User: What is the target, and where does the binder sit on it?

Expert: The target is a SpoVT-AbrB domain-containing protein from Bacillaceae. The site combines an acidic loop with neighbouring strands that carry hydrophobic side chains.

User: Here is the target: MWEKYKCKDFSKTGNVTLPNQWRKQFGLVPGRQAEICYDEEAIVIKKPEQNSTNNKRYISEKGAIHIPKEIRDISGIQPHQEFCLFVDEQDKCFILKVV

And the starting nanobody: QVQLVESGGGLVQAGGSLRLSCAASGLTVSRSVIGWFRQAPGKEREFVAAINRYGFPKYADSVKGRFTISRDNSKNTQYLQMNSLKPEDTAVYYCAARTRRGANLETGYDYWGQGTQVTVSS

Backbone model:
Amino acid sequence: MWEKYKCKDFSKTGNVTLPNQWRKQFGLVPGRQAEICYDEEAIVIKKPEQNSTNNKRYISEKGAIHIPKEIRDISGIQPHQEFCLFVDEQDKCFILKVV
Amino acid sequence: QVQLVESGGGLVQAGGSLRLSCAASGLTVSRSVIGWFRQAPGKEREFVAAINRYGFPKYADSVKGRFTISRDNSKNTQYLQMNSLKPEDTAVYYCAARTRRGANLETGYDYWGQGTQVTVSS
């Protein structure tokens, strides 16, 4: 079950800062890779699955991750467009939804 | 072995409300996408609403603000609450399921109920 964390405008650089509170719990700390996919009209960010071919990006020192262009194109998310970040502790993932 | 059974349809006056139920067996509603579709006489079947696997609903523009989709995992049932009904909402309503992942919520449904009639009189 997810919980809404925060809504904000999408950055020009395509980066999203992950909430610090859950990074260790989800295995999504700086220097590690996260898997990013577009699934059922939501952007999903989680620890990489073994043998996954989904897009993967390193998490920056500030806890930010770049949303791949392919995912931005499919989702239609644009710079300055409002999105909401949600946390699903049970499935250990972050979810982005355009508002 | 997957079965979807719609119920709750009927005749209602414009401005009224109905709640449709989609009882599922052979799949788990919390691990599947269950969508609602409708088909009026002489028209193509159209998407109404769905909840994705992550719990986020999507609605067709024509029903936004009037219809609310929800689910009860203990009963393995999904609901469509239809408020402020209009004559143009008259149709056979279907629930449908897919278990495979996909990017959008409007296609890829493999399992369909038999439908329940909703008639909104003016």

How do they meet?

Expert: All structures and binding effects here are computed and would take experiments to confirm. Numbering is sequential along each chain, not an antibody scheme.

The binder's CDR2 and CDR3 loops surround the target's D39, E40 and E41, which form salt bridges with binder residues R101, R53 and K58, respectively. Nearby, binder F56 rests against the target's W2, F86, I95 and K97.

User: Taking that as the baseline, what do the binder edits K58R, A103N and L105A do?

Expert: K58 pairs with target E41, A103 touches Y38 and makes backbone hydrogen bonds with E40 and E41, and L105 lies against both glutamates. The variant ranks far lower, with no reliable pose. Shrinking the leucine may remove useful packing, but any of the edits could be responsible.

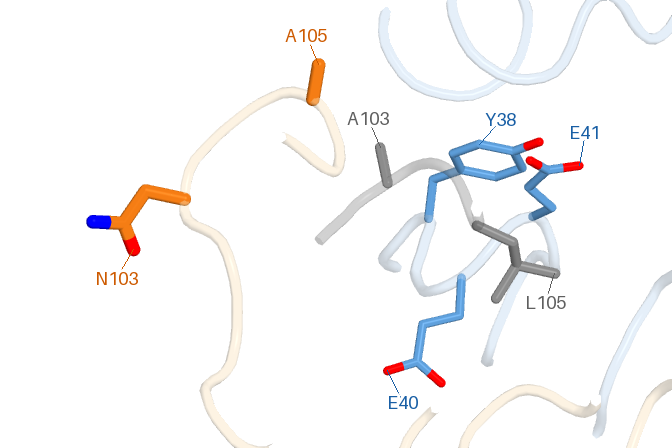
A103N and L105A are overlaid on the baseline pose, with old side chains gray, new ones orange, and target Y38, E40 and E41 blue. Dashes in these pictures mark polar contacts in a single prediction; the description keeps to bonds found in a majority of the models.

User: What about Y54K, A103P and N104T?

Expert: Y54 hydrogen-bonds to target D39 and contacts V44 and I95, A103 meets Y38, and N104 grazes E41. Predicted affinity is higher, so this becomes the baseline. K54 trades the D39 bond for salt bridges with target D88 and D91, P103 adds contact with I74, and T104 stays peripheral. The charge pairs or a stiffer, better-packed CDR3 could account for the gain.

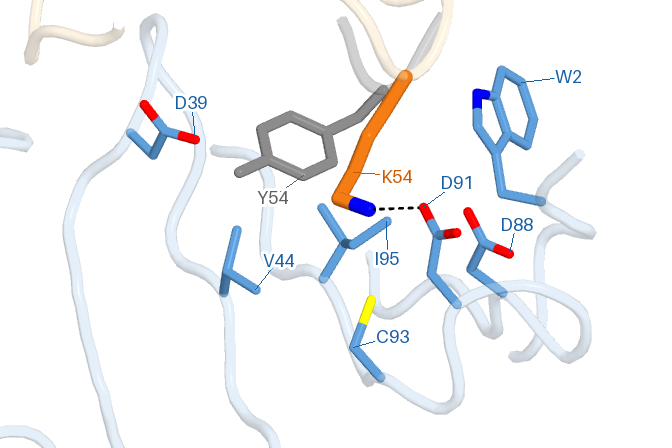
Y54K is shown among target D39, V44, D88, D91 and I95.

User: How do V33L, N52T and L105V fare?

Expert: V33, in CDR1, only brushes target E40. N52 hydrogen-bonds to that residue's backbone, and L105 covers E40 and E41. Together the edits are predicted to strengthen binding greatly, and all carry forward. Each new side chain packs against E40, and binder G102 gains a backbone bond to target D39, although positions 52, 103 and 105 each lose a hydrogen bond. A closer fit around the acidic loop may outweigh those losses.

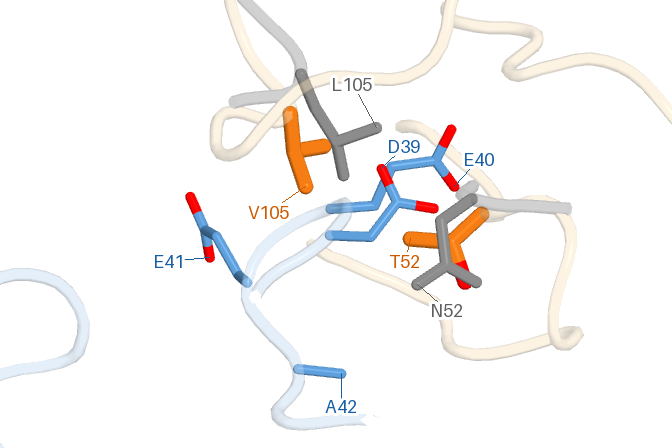
L105V and N52T appear beside target D39, E40 and E41.

User: And L33N, K54V and R98H?

Expert: In this baseline, L33 touches target E40, R98 in CDR3 forms a salt bridge with it, and K54 pairs with D91. The variant scores far below the baseline and cannot be placed with confidence. Removing two positive charges that face acidic residues is a plausible cause.

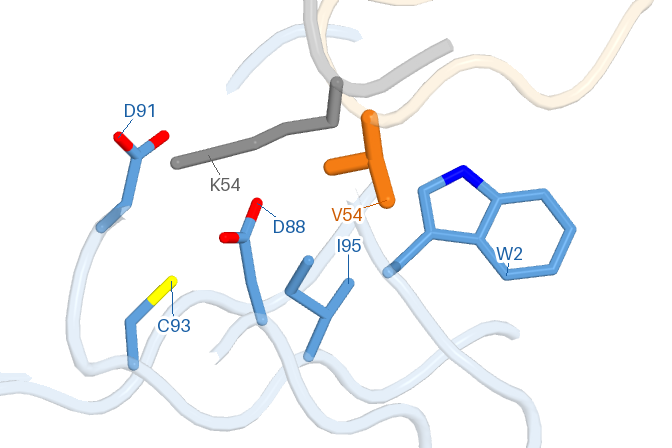
K54V is superimposed on the baseline pose near target W2, D91 and I95.

User: What happens with T52V, G55S and P103E?

Expert: T52 contacts target E40, G55 in CDR2 skims W2, and P103 rests on Y38. Predicted affinity is much lower. V52 and E103 retain their predecessors' contacts and S55 presses on W2, but binder R53 switches its salt bridge from E40 to D39, while K54 loses W2 and I95. The serine may displace CDR2, and a glutamate may be unwelcome beside an acidic loop.

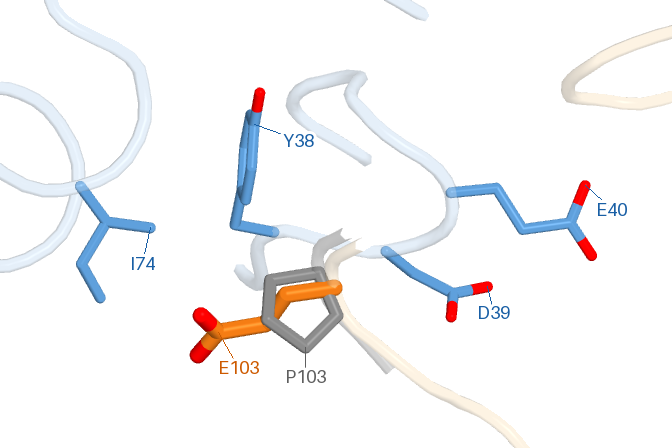
P103E is drawn with target Y38, D39, E40 and I74.

User: Suppose the edits are R53K and R98Y.

Expert: Both arginines form salt bridges with target E40, which R53 also holds through packing and a backbone bond. This ranks far lower, and no dependable pose emerges. Tyrosine drops a charge, while lysine lacks arginine's broad hydrogen-bonding group, so the hold on E40 probably suffers.

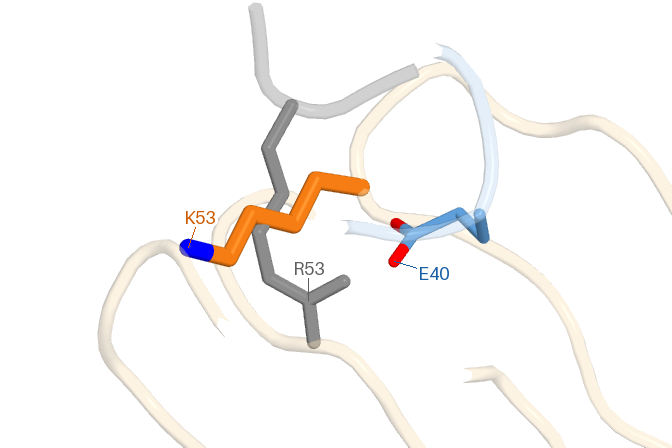
R53K is shown with target E40.

User: How about T52N with G55A?

Expert: T52 sits against target E40, and G55 has only glancing contact with W2. The pair is predicted to weaken binding sharply. N52 recovers its bond to the E40 backbone, A55 still hardly meets W2, and binder E106 comes close to target E41. Repulsion there, or lost glycine flexibility, may cost more than the bond returns.

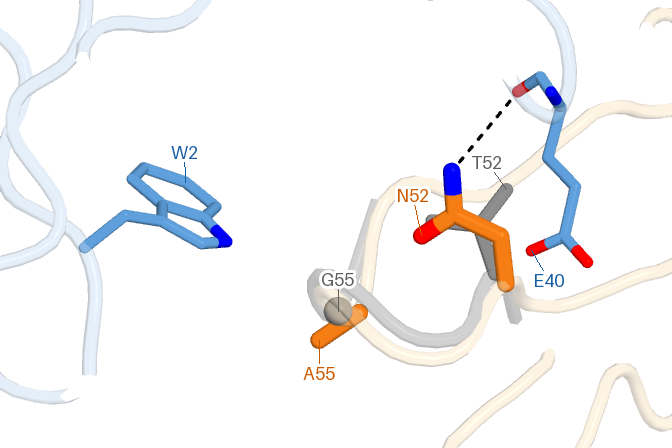
T52N and G55A appear with target W2 and E40.

User: What do K54Y, P103V and T104G do?

Expert: K54 engages target W2, D91 and I95, P103 meets Y38 and E41, and T104 barely reaches the glutamates. The variant ranks about level, so the baseline stays. Y54 gives up the salt bridge, hydrogen-bonds to D39 and packs more widely, while V103 adds I74 and a backbone bond with E40. Greater CDR3 flexibility might offset these gains.

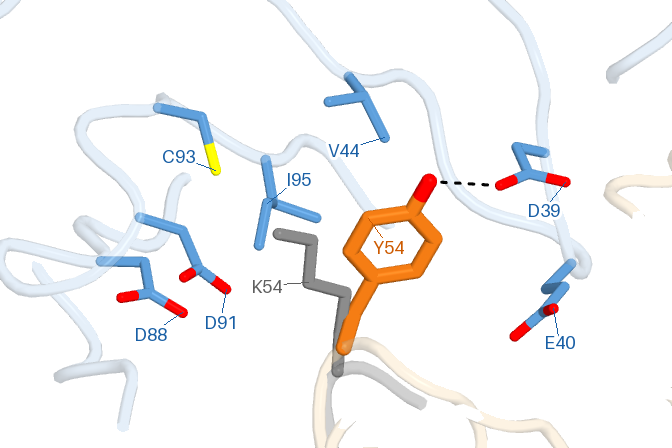
K54Y is seen among target D39, E40, V44, D91 and I95.

User: And K58E, P103M and V105N?

Expert: K58 pairs with target E41, P103 lies on Y38, and V105 touches E40 and E41. This scores far below the baseline, without a trustworthy pose. Reversing the charge opposite E41 is a likely contributor, though it is not tested alone.

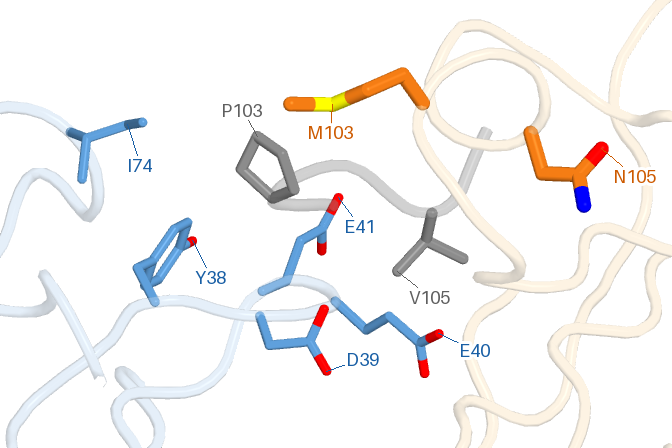
P103M and V105N are laid onto the baseline pose by target Y38, E40, E41 and I74.

User: What comes of L33I, T52A and G102A?

Expert: L33 and T52 flank target E40, while the G102 backbone bonds to D39 and E40. Predicted affinity is far lower, and the binder's placement is uncertain. A methyl group at 102 may crowd that close backbone approach, and the other edits may loosen the packing.

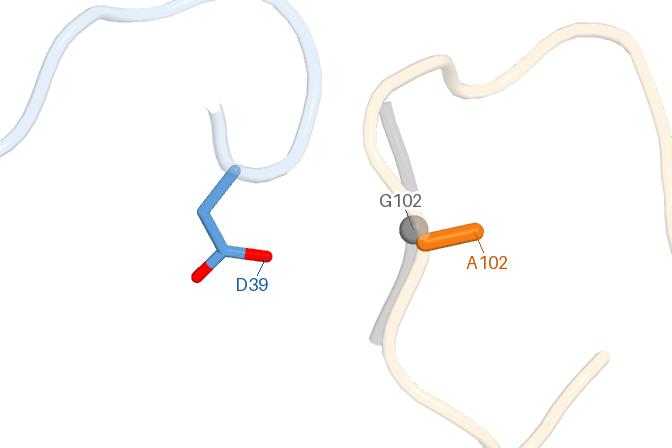
G102A is shown next to target D39.

User: What about R31K with K54Y?

Expert: R31, in CDR1, has no stable target contact. K54 pairs with target D91, touches I95 and bonds to W2 through its backbone. The variant ranks higher and becomes the baseline. Y54 hydrogen-bonds to D39 and lies against D39, E40, V44 and I95, and binder G55 gains a backbone bond to W2.

Since K31 also makes no lasting contact, the tyrosine is the likelier contributor, though it is not isolated. Its value seems to depend on context: an earlier improvement removes it, and restoring it alongside P103V and T104G brings no net gain.

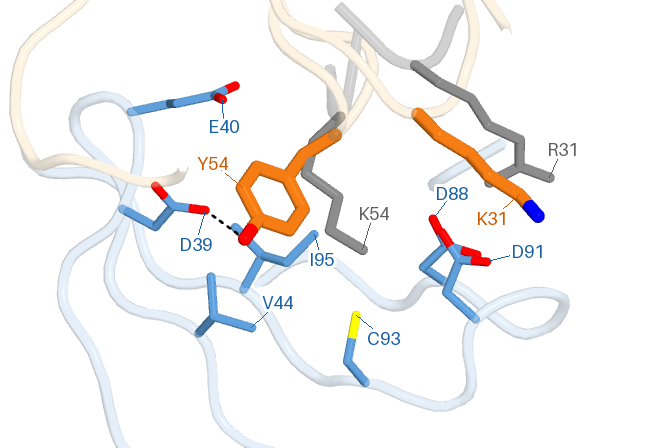
K54Y and R31K are displayed with target D39, E40, V44, D91 and I95.

User: How do L33Y and Y54F compare?

Expert: L33 contacts target E40, and Y54 hydrogen-bonds to D39. These edits are predicted to weaken binding greatly. F54 keeps V44 and I95 but loses D39, Y33 finds no steady partner, and binder R53 shifts its salt bridge from E40 to D39. Both the missing hydroxyl and the extra bulk at 33 could matter.

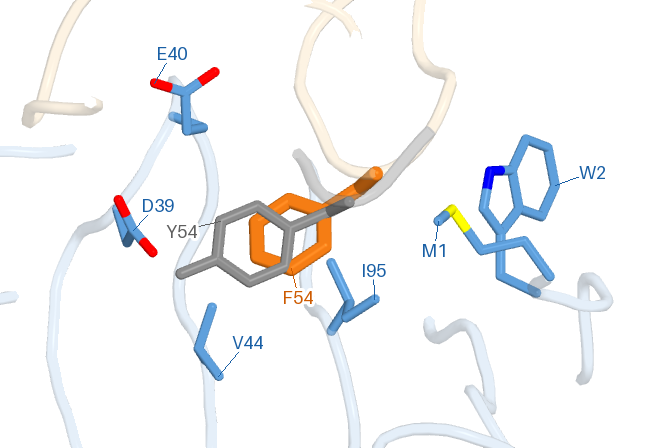
Y54F appears among target W2, D39, E40, V44 and I95.

User: And G55S, F56W and R101M?

Expert: G55 bonds to target W2, F56 occupies the patch around F86 and I95, and R101 pairs with D39 while lying near the like-charged K46. The variant ranks much lower. S55 leans on W2 without the hydrogen bond, W56 keeps the same partners, and M101 touches target C37 and D39 with no salt bridge. Any relief from K46 repulsion appears too small to cover the lost polar contacts or added bulk.

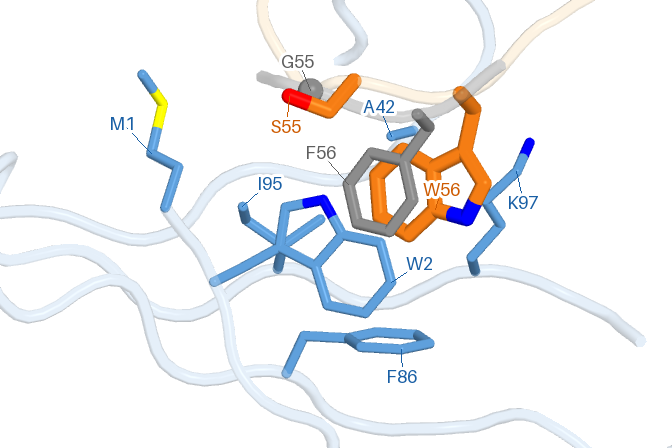
F56W and G55S are drawn against target W2, F86, I95 and K97.

User: What follows from L33Y, R53N and F56Y?

Expert: L33 and R53 hold target E40, and F56 covers the hydrophobic patch. This scores far below the baseline and yields no convincing pose. Asparagine cannot replace the salt bridge, and either tyrosine may fit poorly.

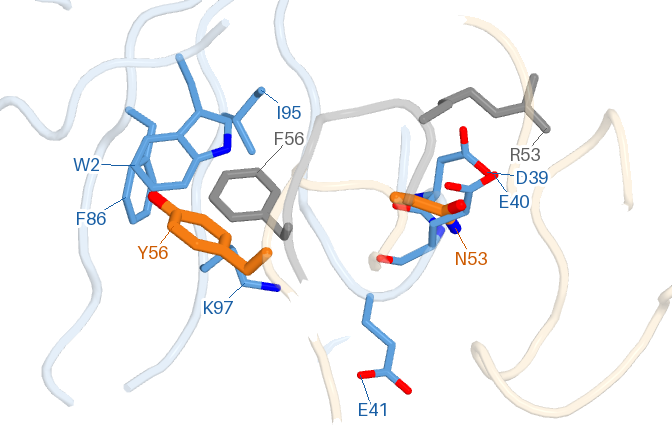
F56Y and R53N are overlaid on the baseline pose near target W2, E40, F86 and I95.

User: What about R53L and P103S?

Expert: R53 pairs with target E40, while P103 meets Y38 and the E41 backbone. Predicted affinity is much lower. Both replacements preserve the packing and backbone bonds, but the salt bridge from 53 disappears, and binder R101 and G102 each lose a contact with target D39. This suggests that the charge, the proline's rigidity or both are important.

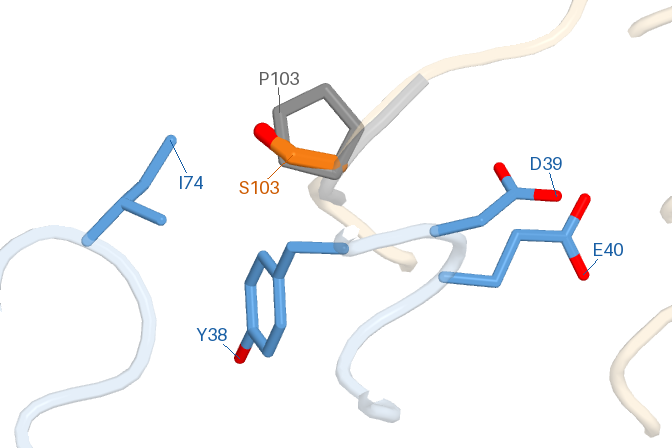
P103S is shown beside target Y38, D39, E40 and I74.

User: How do L33I, F56W and G102A do together?

Expert: L33 touches target E40, F56 lies on the patch beside W2, and G102 bonds to D39 and E40. The variant ranks far lower, with its pose unresolved. It shares L33I and G102A with another poorly ranked variant, which casts suspicion on that pair without separating them.

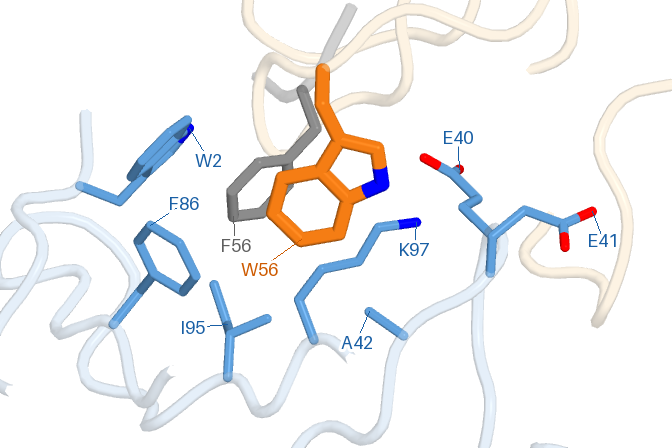
F56W is pictured with target W2, F86, I95 and K97.

User: And R53K, F56Q and R100D?

Expert: R53 grips target E40, F56 supplies aromatic packing around F86, and R100 in CDR3 just grazes E40. The combination is predicted to weaken binding severely, and no reliable placement is found. Glutamine probably suits the hydrophobic patch poorly, and aspartate brings negative charge toward an acidic site.

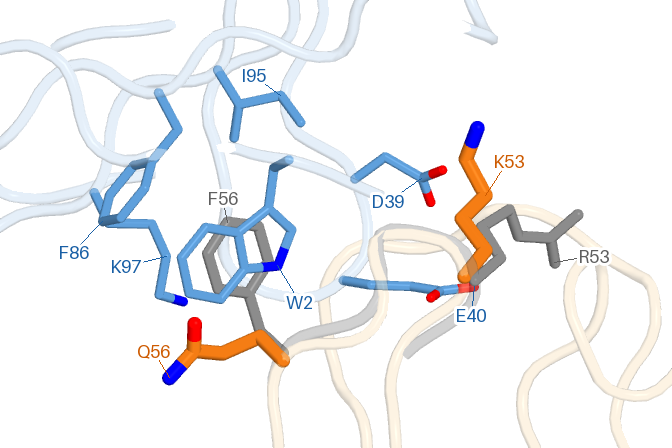
F56Q and R53K are superimposed on the baseline pose by target W2, E40, F86 and I95.

User: Which design is best overall?

Expert: The one carrying R31K, V33L, N52T, A103P, N104T and L105V, with position 54 back at tyrosine. It ranks far higher than the start, and its interface is predicted with confidence.

Its sequence is: QVQLVESGGGLVQAGGSLRLSCAASGLTVSKSLIGWFRQAPGKEREFVAAITRYGFPKYADSVKGRFTISRDNSKNTQYLQMNSLKPEDTAVYYCAARTRRGPTVETGYDYWGQGTQVTVSS

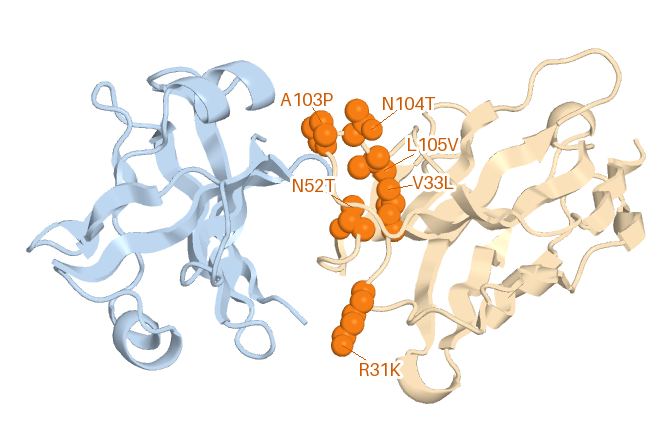
The whole final complex shows the target in pale blue, the binder in pale orange, and side chains that differ from the start as orange spheres.

User: So what does this target want from a binder?

Expert: The predictions favor positive charge and close packing around the target's acidic stretch. Binder R53 and R98 pair with E40, K58 with E41, and R101 with D39. Modest side chains at binder L33, T52 and V105 enclose E40, while G102 and P103 bond to the loop's backbone. On the hydrophobic side, they favor binder F56 against target W2, F86, I95 and K97, a glycine at 55, and a Y54 that both covers V44 and I95 and hydrogen-bonds to D39.

They disfavor removing the charge pairs with D39, E40 and E41, adding acidic residues nearby, enlarging the binder's glycines at 55 and 102, placing an aromatic ring at 33, or replacing F56. Because the edits come in groups, each single-position preference remains an inference.